# Fitting a helical minibinder to a bacterial DUF1018 domain

This site on a bacterial DUF1018 domain-containing protein mixes oily side chains with lysines, arginines and a few glutamates. A binder has to cover the nonpolar patches while giving nearby charges either a partner or access to water.

Target: MLDHKKLAVIHIVKKELKISEQEYRDTLEKISGVRSAKDLDNSDFQRLMRYFAKSGHYRASREGITFRQRMYIKHLLQDLAWDATHYTNFLKKYYKISETEALSKKEAGKVIESLKHILAGRK

Starting 63-residue binder: EDFWDVMDEFLDVDDEEIEEKYEKTVKKLEKVVRQSKEDEEIEELFEIFSKAMFEIVEYFKKQ

Modelled complex:
């Protein structure tokens, strides 16, 4: 029987990927022979997460900024102590946009490298 | 240390310690992803799991 946090992970990911209840139940049965997540063992949990990764890969193949990149930028801005105005001015100056969500995956990578370089210069 | 070992460490943490563990876990997973050198499955697992970890941490911060 899976622990509480693993059940929470499954429900969060299912919601994020917008997987229908029917597809979810059918997938559980195919992977593990059960129709409820609480009846999974740890190896079945890993197989389910790999299934979600395959589905997320398809839905995440768009060219926009990833969640991982947004989180990395957030942490760099905290380390730099930049407020929202400073960051917005940086985006407008170098990328002609006003919000992080408008960055492409490639552009977000360049933003991350720029912020890392600026932070390293403060040593 | 592989992706699943790191994830299990995070998920075993007491609710009170989860925010502190989150930052360390993300750094460990970033290292695993870099060492996988463009393994698309590992990258997508990291994307999905990092979203889930963030949601879990935010839930407990609001308690």

Every structure here, and every gain, loss or tie in binding, is a computational estimate rather than a measurement. Replacements always refer to the binder.

## W4D + E47V + K51N

Predicted binding is essentially unchanged, so the starting design remains the current lead. Asp4 trades tryptophan's broad packing for a salt bridge to target Arg50. Val47 gives up hydrogen bonds to the target backbone, and Asn51 loses the bridge to target Glu16. The binder shifts, and new hydrogen bonds from its Asp8 may offset these losses.

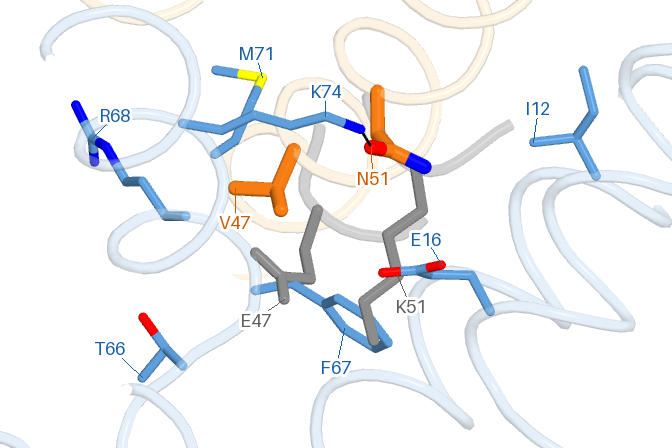
E47V and K51N with target Ile12, Glu16, Thr66 and Phe67, showing old side chains in gray, new ones in orange and target residues in blue. Here and below, any dashes link polar atoms that lie close in one sampled model; some don't hold up in repeat predictions, and the text doesn't count them.

## D15E + E47D

This pair improves predicted binding and becomes the current lead. Glu15 loses the salt bridge to target Lys5. The shorter Asp47 keeps a hydrogen bond to the backbone of target Phe67 and pairs with target Arg62. As the binder repositions, its Glu30 also engages the target. Asp47 is the likelier contributor, though it is not tested alone.

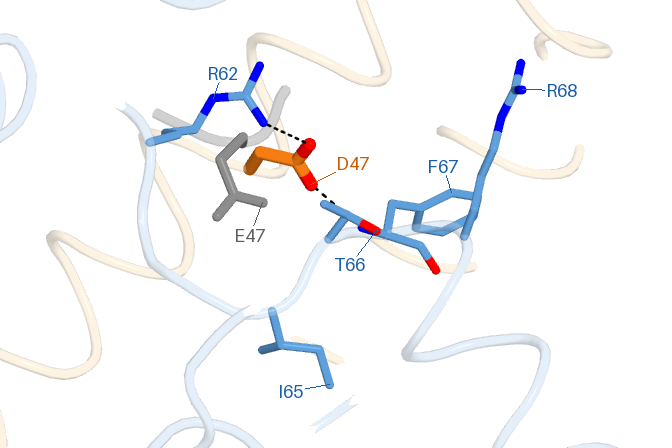
E47D with target Arg62, Thr66 and Phe67.

## E43I + E44P + A52L + E55D

Predicted binding is sharply reduced. Ile43 cannot keep the salt bridge to target Arg68, and Pro44 probably strains the third helix. Leu52 puts bulk where alanine sat against target Val9 and Ile12, while Asp55 lies near the like charge of target Glu16.

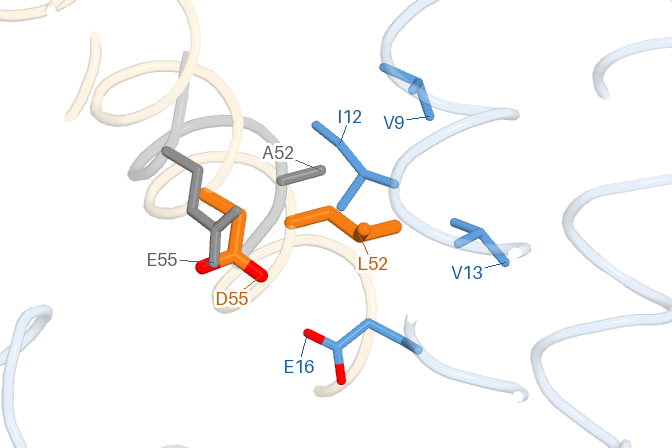
A52L and E55D with target Val9, Ile12, Val13 and Glu16.

## E30L + E40Q + F54H

The candidate shows greatly reduced predicted binding and a shifted pose. Glu30 had bridged to target Arg70 and Lys74, which leucine cannot do. His54 abandons phenylalanine's packing against target Glu99, Glu101 and Ala102. Position 40 has no lasting contact either way, so the other replacements are the likelier causes.

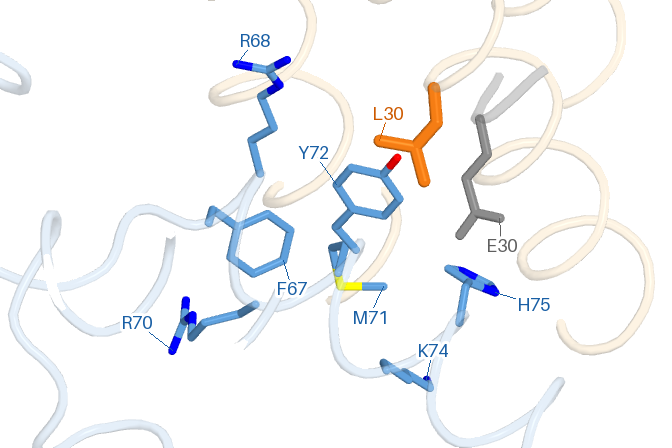
E30L with target Phe67, Arg70, Tyr72 and Lys74.

## E41S + E44R + L45M + A52G

Predicted binding is reduced by a wide margin, and no reliable complex emerges. The original residues lay against target Met49, Arg50, Ala53, Val9 and Ile12. Arg44 may be repelled by nearby target arginines, and glycine tends to loosen helices, but these effects cannot be separated.

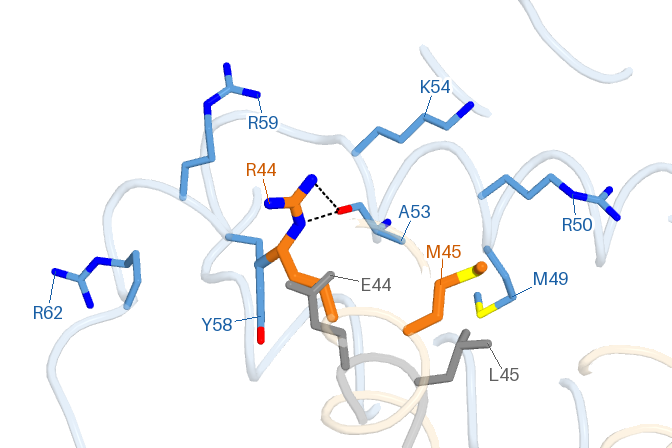
E44R and L45M with target Met49, Arg50, Ala53 and Arg59.

## R34I + F49L + F60Y

Here predicted binding is improved, and all three replacements pass into the current lead. Ile34 removes a positive charge from beside target Lys74 and grazes target Phe67 and Met71. Position 49 switches its contact from target Val9 to Met49, while Tyr60 only brushes the target. Relief of charge repulsion is a plausible explanation.

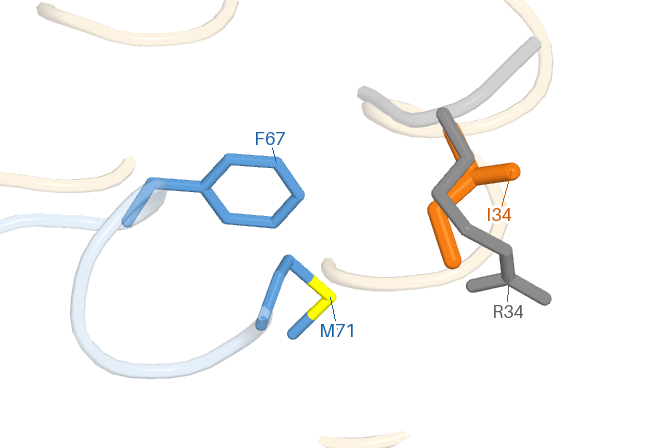
R34I with target Phe67 and Met71.

## V33L + D47E + F54K

A large reduction in predicted binding follows. Leu33 still meets target Phe67. Glu47 pairs with target Arg70 but forfeits aspartate's contacts with target Arg62, Thr66 and Phe67, suggesting that length matters as well as charge. Lys54 finds no stable partner, even though phenylalanine had rested against target glutamates.

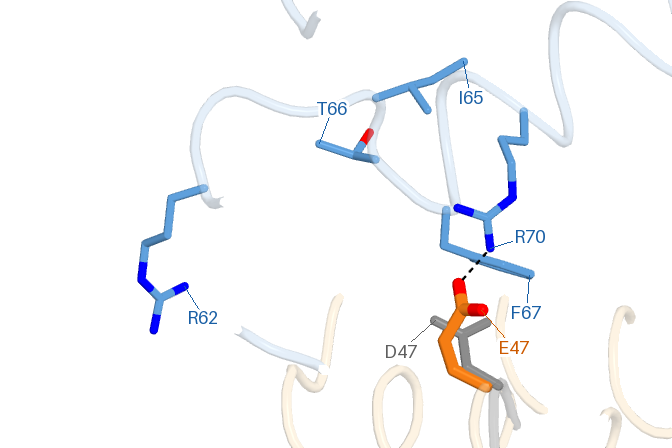
D47E with target Arg62, Thr66, Phe67 and Arg70.

## K37G + E44A + F46Y

Predicted binding is reduced. Ala44 still touches target Ala53 but loses the salt bridge to target Arg59. Tyr46 adds a hydrogen bond to target Arg70, evidently not enough to compensate. Position 37 stays off the interface, although glycine could make its loop floppier.

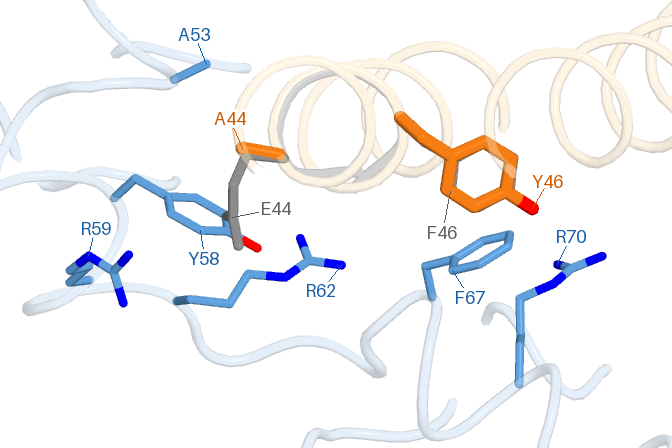
E44A and F46Y with target Ala53, Arg59, Phe67 and Arg70.

## E43T + E44V

Removing these neighboring acids reduces predicted binding and shifts the pose. Thr43 loses hold of target Phe67 and Arg68. Val44 contacts target Ala53 and Tyr58 but cannot pair with Arg59. Besides breaking salt bridges, both replacements bring beta-branched side chains, which generally suit helices less well.

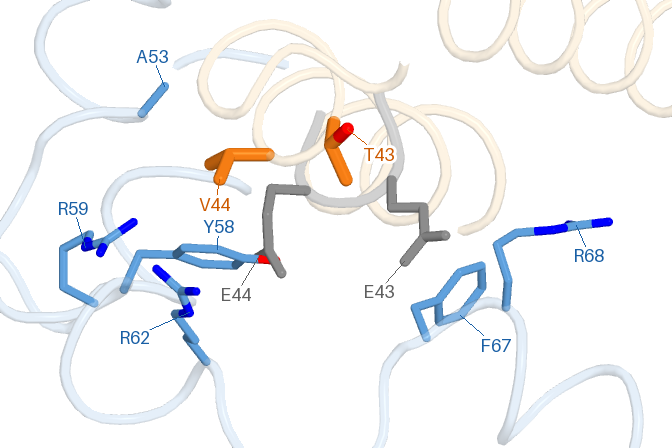
E43T and E44V with target Ala53, Arg59, Phe67 and Arg68.

## L11K + E30S + E43D + E44P

Predicted binding is heavily reduced, leaving the binder's placement uncertain. Lys11 brings positive charge to a position that lay against target Lys5 and Lys6. Ser30 and Pro44 remove the acids that paired with target Arg70 and Arg59, and Asp43 shortens the one that reached Arg68. Any of these could contribute.

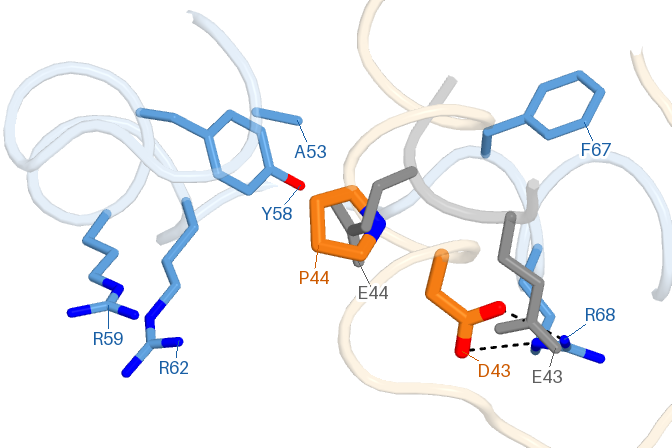
E43D and E44P with target Ala53, Arg59, Phe67 and Arg68.

## E30L + L45E

Predicted binding is strongly reduced, with no dependable binding geometry. Leu30 removes the partner of target Arg70. Glu45 puts a charge where leucine nestled among target Met49, Arg50 and Ala53, and shielding that charge from water would probably be costly.

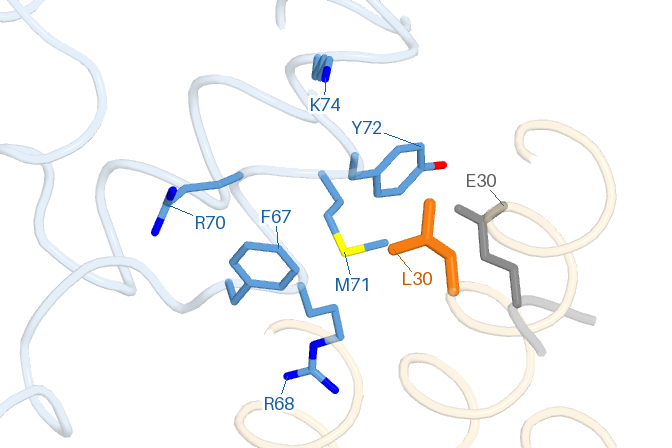
E30L with target Phe67, Arg70 and Met71.

## Y22H + V33L + F46I + D47S

This combination has reduced predicted binding. His22 loses tyrosine's hydrogen bond to target Glu101. Leu33 and Ile46 both still touch target Phe67, but position 46 lets go of Arg70. Ser47 hydrogen-bonds to target Arg62, yet lacks aspartate's charge and its bond to the target backbone.

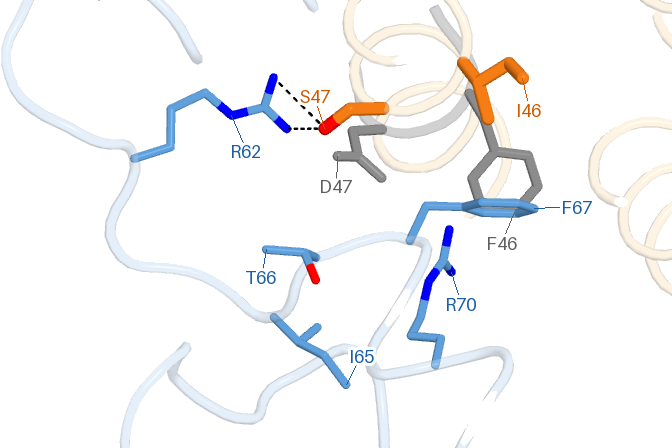
F46I and D47S with target Arg62, Thr66, Phe67 and Arg70.

## E1M + L11A + K51A + I56L

Predicted binding is improved, making this the current lead. Ala11 keeps the backbone hydrogen bond to target Lys5, and Leu56 packs against target Lys5 and Ala8 instead of Ala8 and Ile12. Met1 stays clear of the target, and position 51 makes only glancing contact before and after. Binder Trp4 gains target Phe45, while Asp47 loses its salt bridge. The contacts do not clearly explain the gain, though alanine and leucine both favor helices.

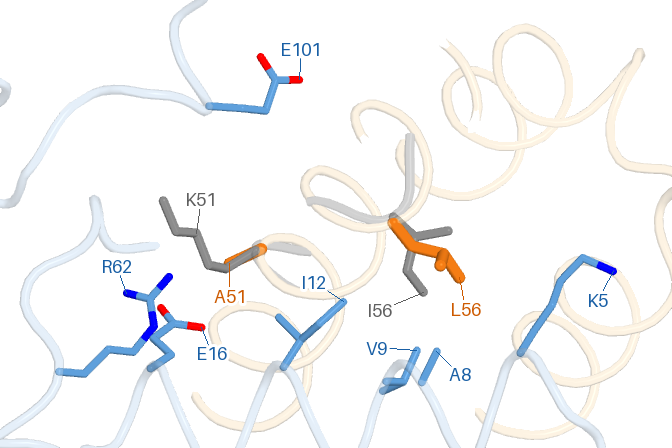
K51A and I56L with target Lys5, Ala8, Ile12 and Glu16.

## V13H + I34P + E41S + L56A

Predicted binding is much reduced, and the complex cannot be modelled with confidence. Ser41 removes the acid facing target Arg50, and Ala56 offers less surface to target Lys5 and Ala8. Pro34 may disrupt the second helix, while His13 alters a loop whose backbone bonded to target Lys5.

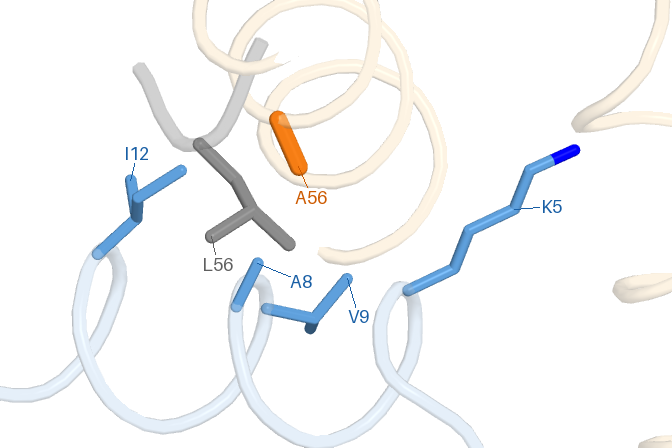
L56A with target Lys5, Ala8, Val9 and Ile12.

## E30K + V33L + D47R + I48V

The result is steeply reduced predicted binding, without a trustworthy pose. Lys30 and Arg47 reverse the charges that faced target Arg70 and Arg62, so repulsion is a likely cause. Leu33 enlarges a side chain touching target Phe67, and Val48 shrinks one that made only light contacts.

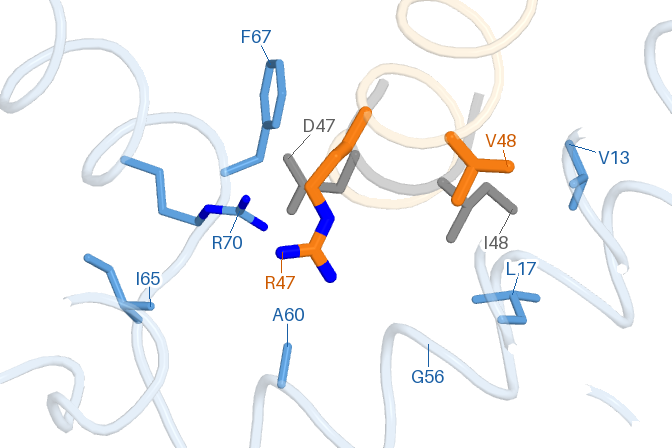
D47R and I48V with target Val13, Leu17, Phe67 and Arg70.

## Y22R + Y60D

Predicted binding is drastically reduced. Tyr22 only skimmed target Glu101, and Tyr60 target His4 and Lys5; neither replacement holds a contact. The binder moves, and its Glu30 loses target Phe67 and Arg70. Such light original contacts hardly explain the drop, so the tyrosines may help support the binder's own shape.

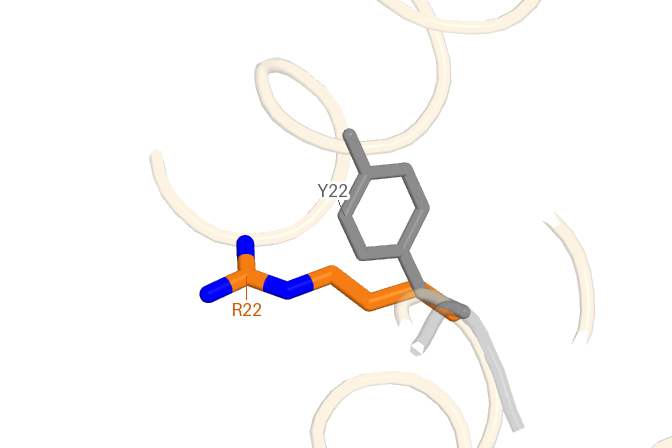
Y22R with the old binder laid onto the new pose, where no target residue is close enough to be drawn.

## The resulting design

The best design overall carries E1M + L11A + D15E + R34I + E47D + F49L + K51A + I56L + F60Y. Its predicted binding is greatly improved over the start, and its interface is modelled with confidence.

Final binder: MDFWDVMDEFADVDEEEIEEKYEKTVKKLEKVVIQSKEDEEIEELFDILSAAMFELVEYYKKQ

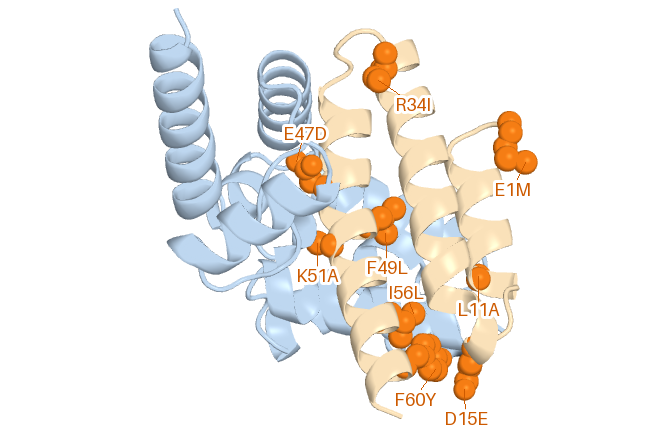
The whole final complex, with the target in pale blue, the binder in pale orange and side chains that differ from the start as orange spheres.

## What this target wants from a binder

Because replacements came in groups, the preferences at single positions are inferences. The predictions favor acids facing the target's arginines: binder Glu30, Glu41, Glu43 and Glu44 pair with target Arg70, Arg50, Arg68 and Arg59, respectively. At binder position 47 they favor a short aspartate that lies against target Arg62 and bonds to the backbone of Phe67.

Nonpolar side chains carry much of the remaining interface. Binder Trp4, Leu45 and Leu49 cover the surface around target Met49, while binder Val33 and Phe46 meet target Phe67. The predictions also favor a small alanine at binder position 52, phenylalanine at 54, leucine at 56 and tyrosines at 22 and 60. Binder Lys51 appears dispensable.

They disfavor positive charges facing the target's basic residues, removing the paired glutamates, a charge at binder position 45, and proline or glycine within the helices.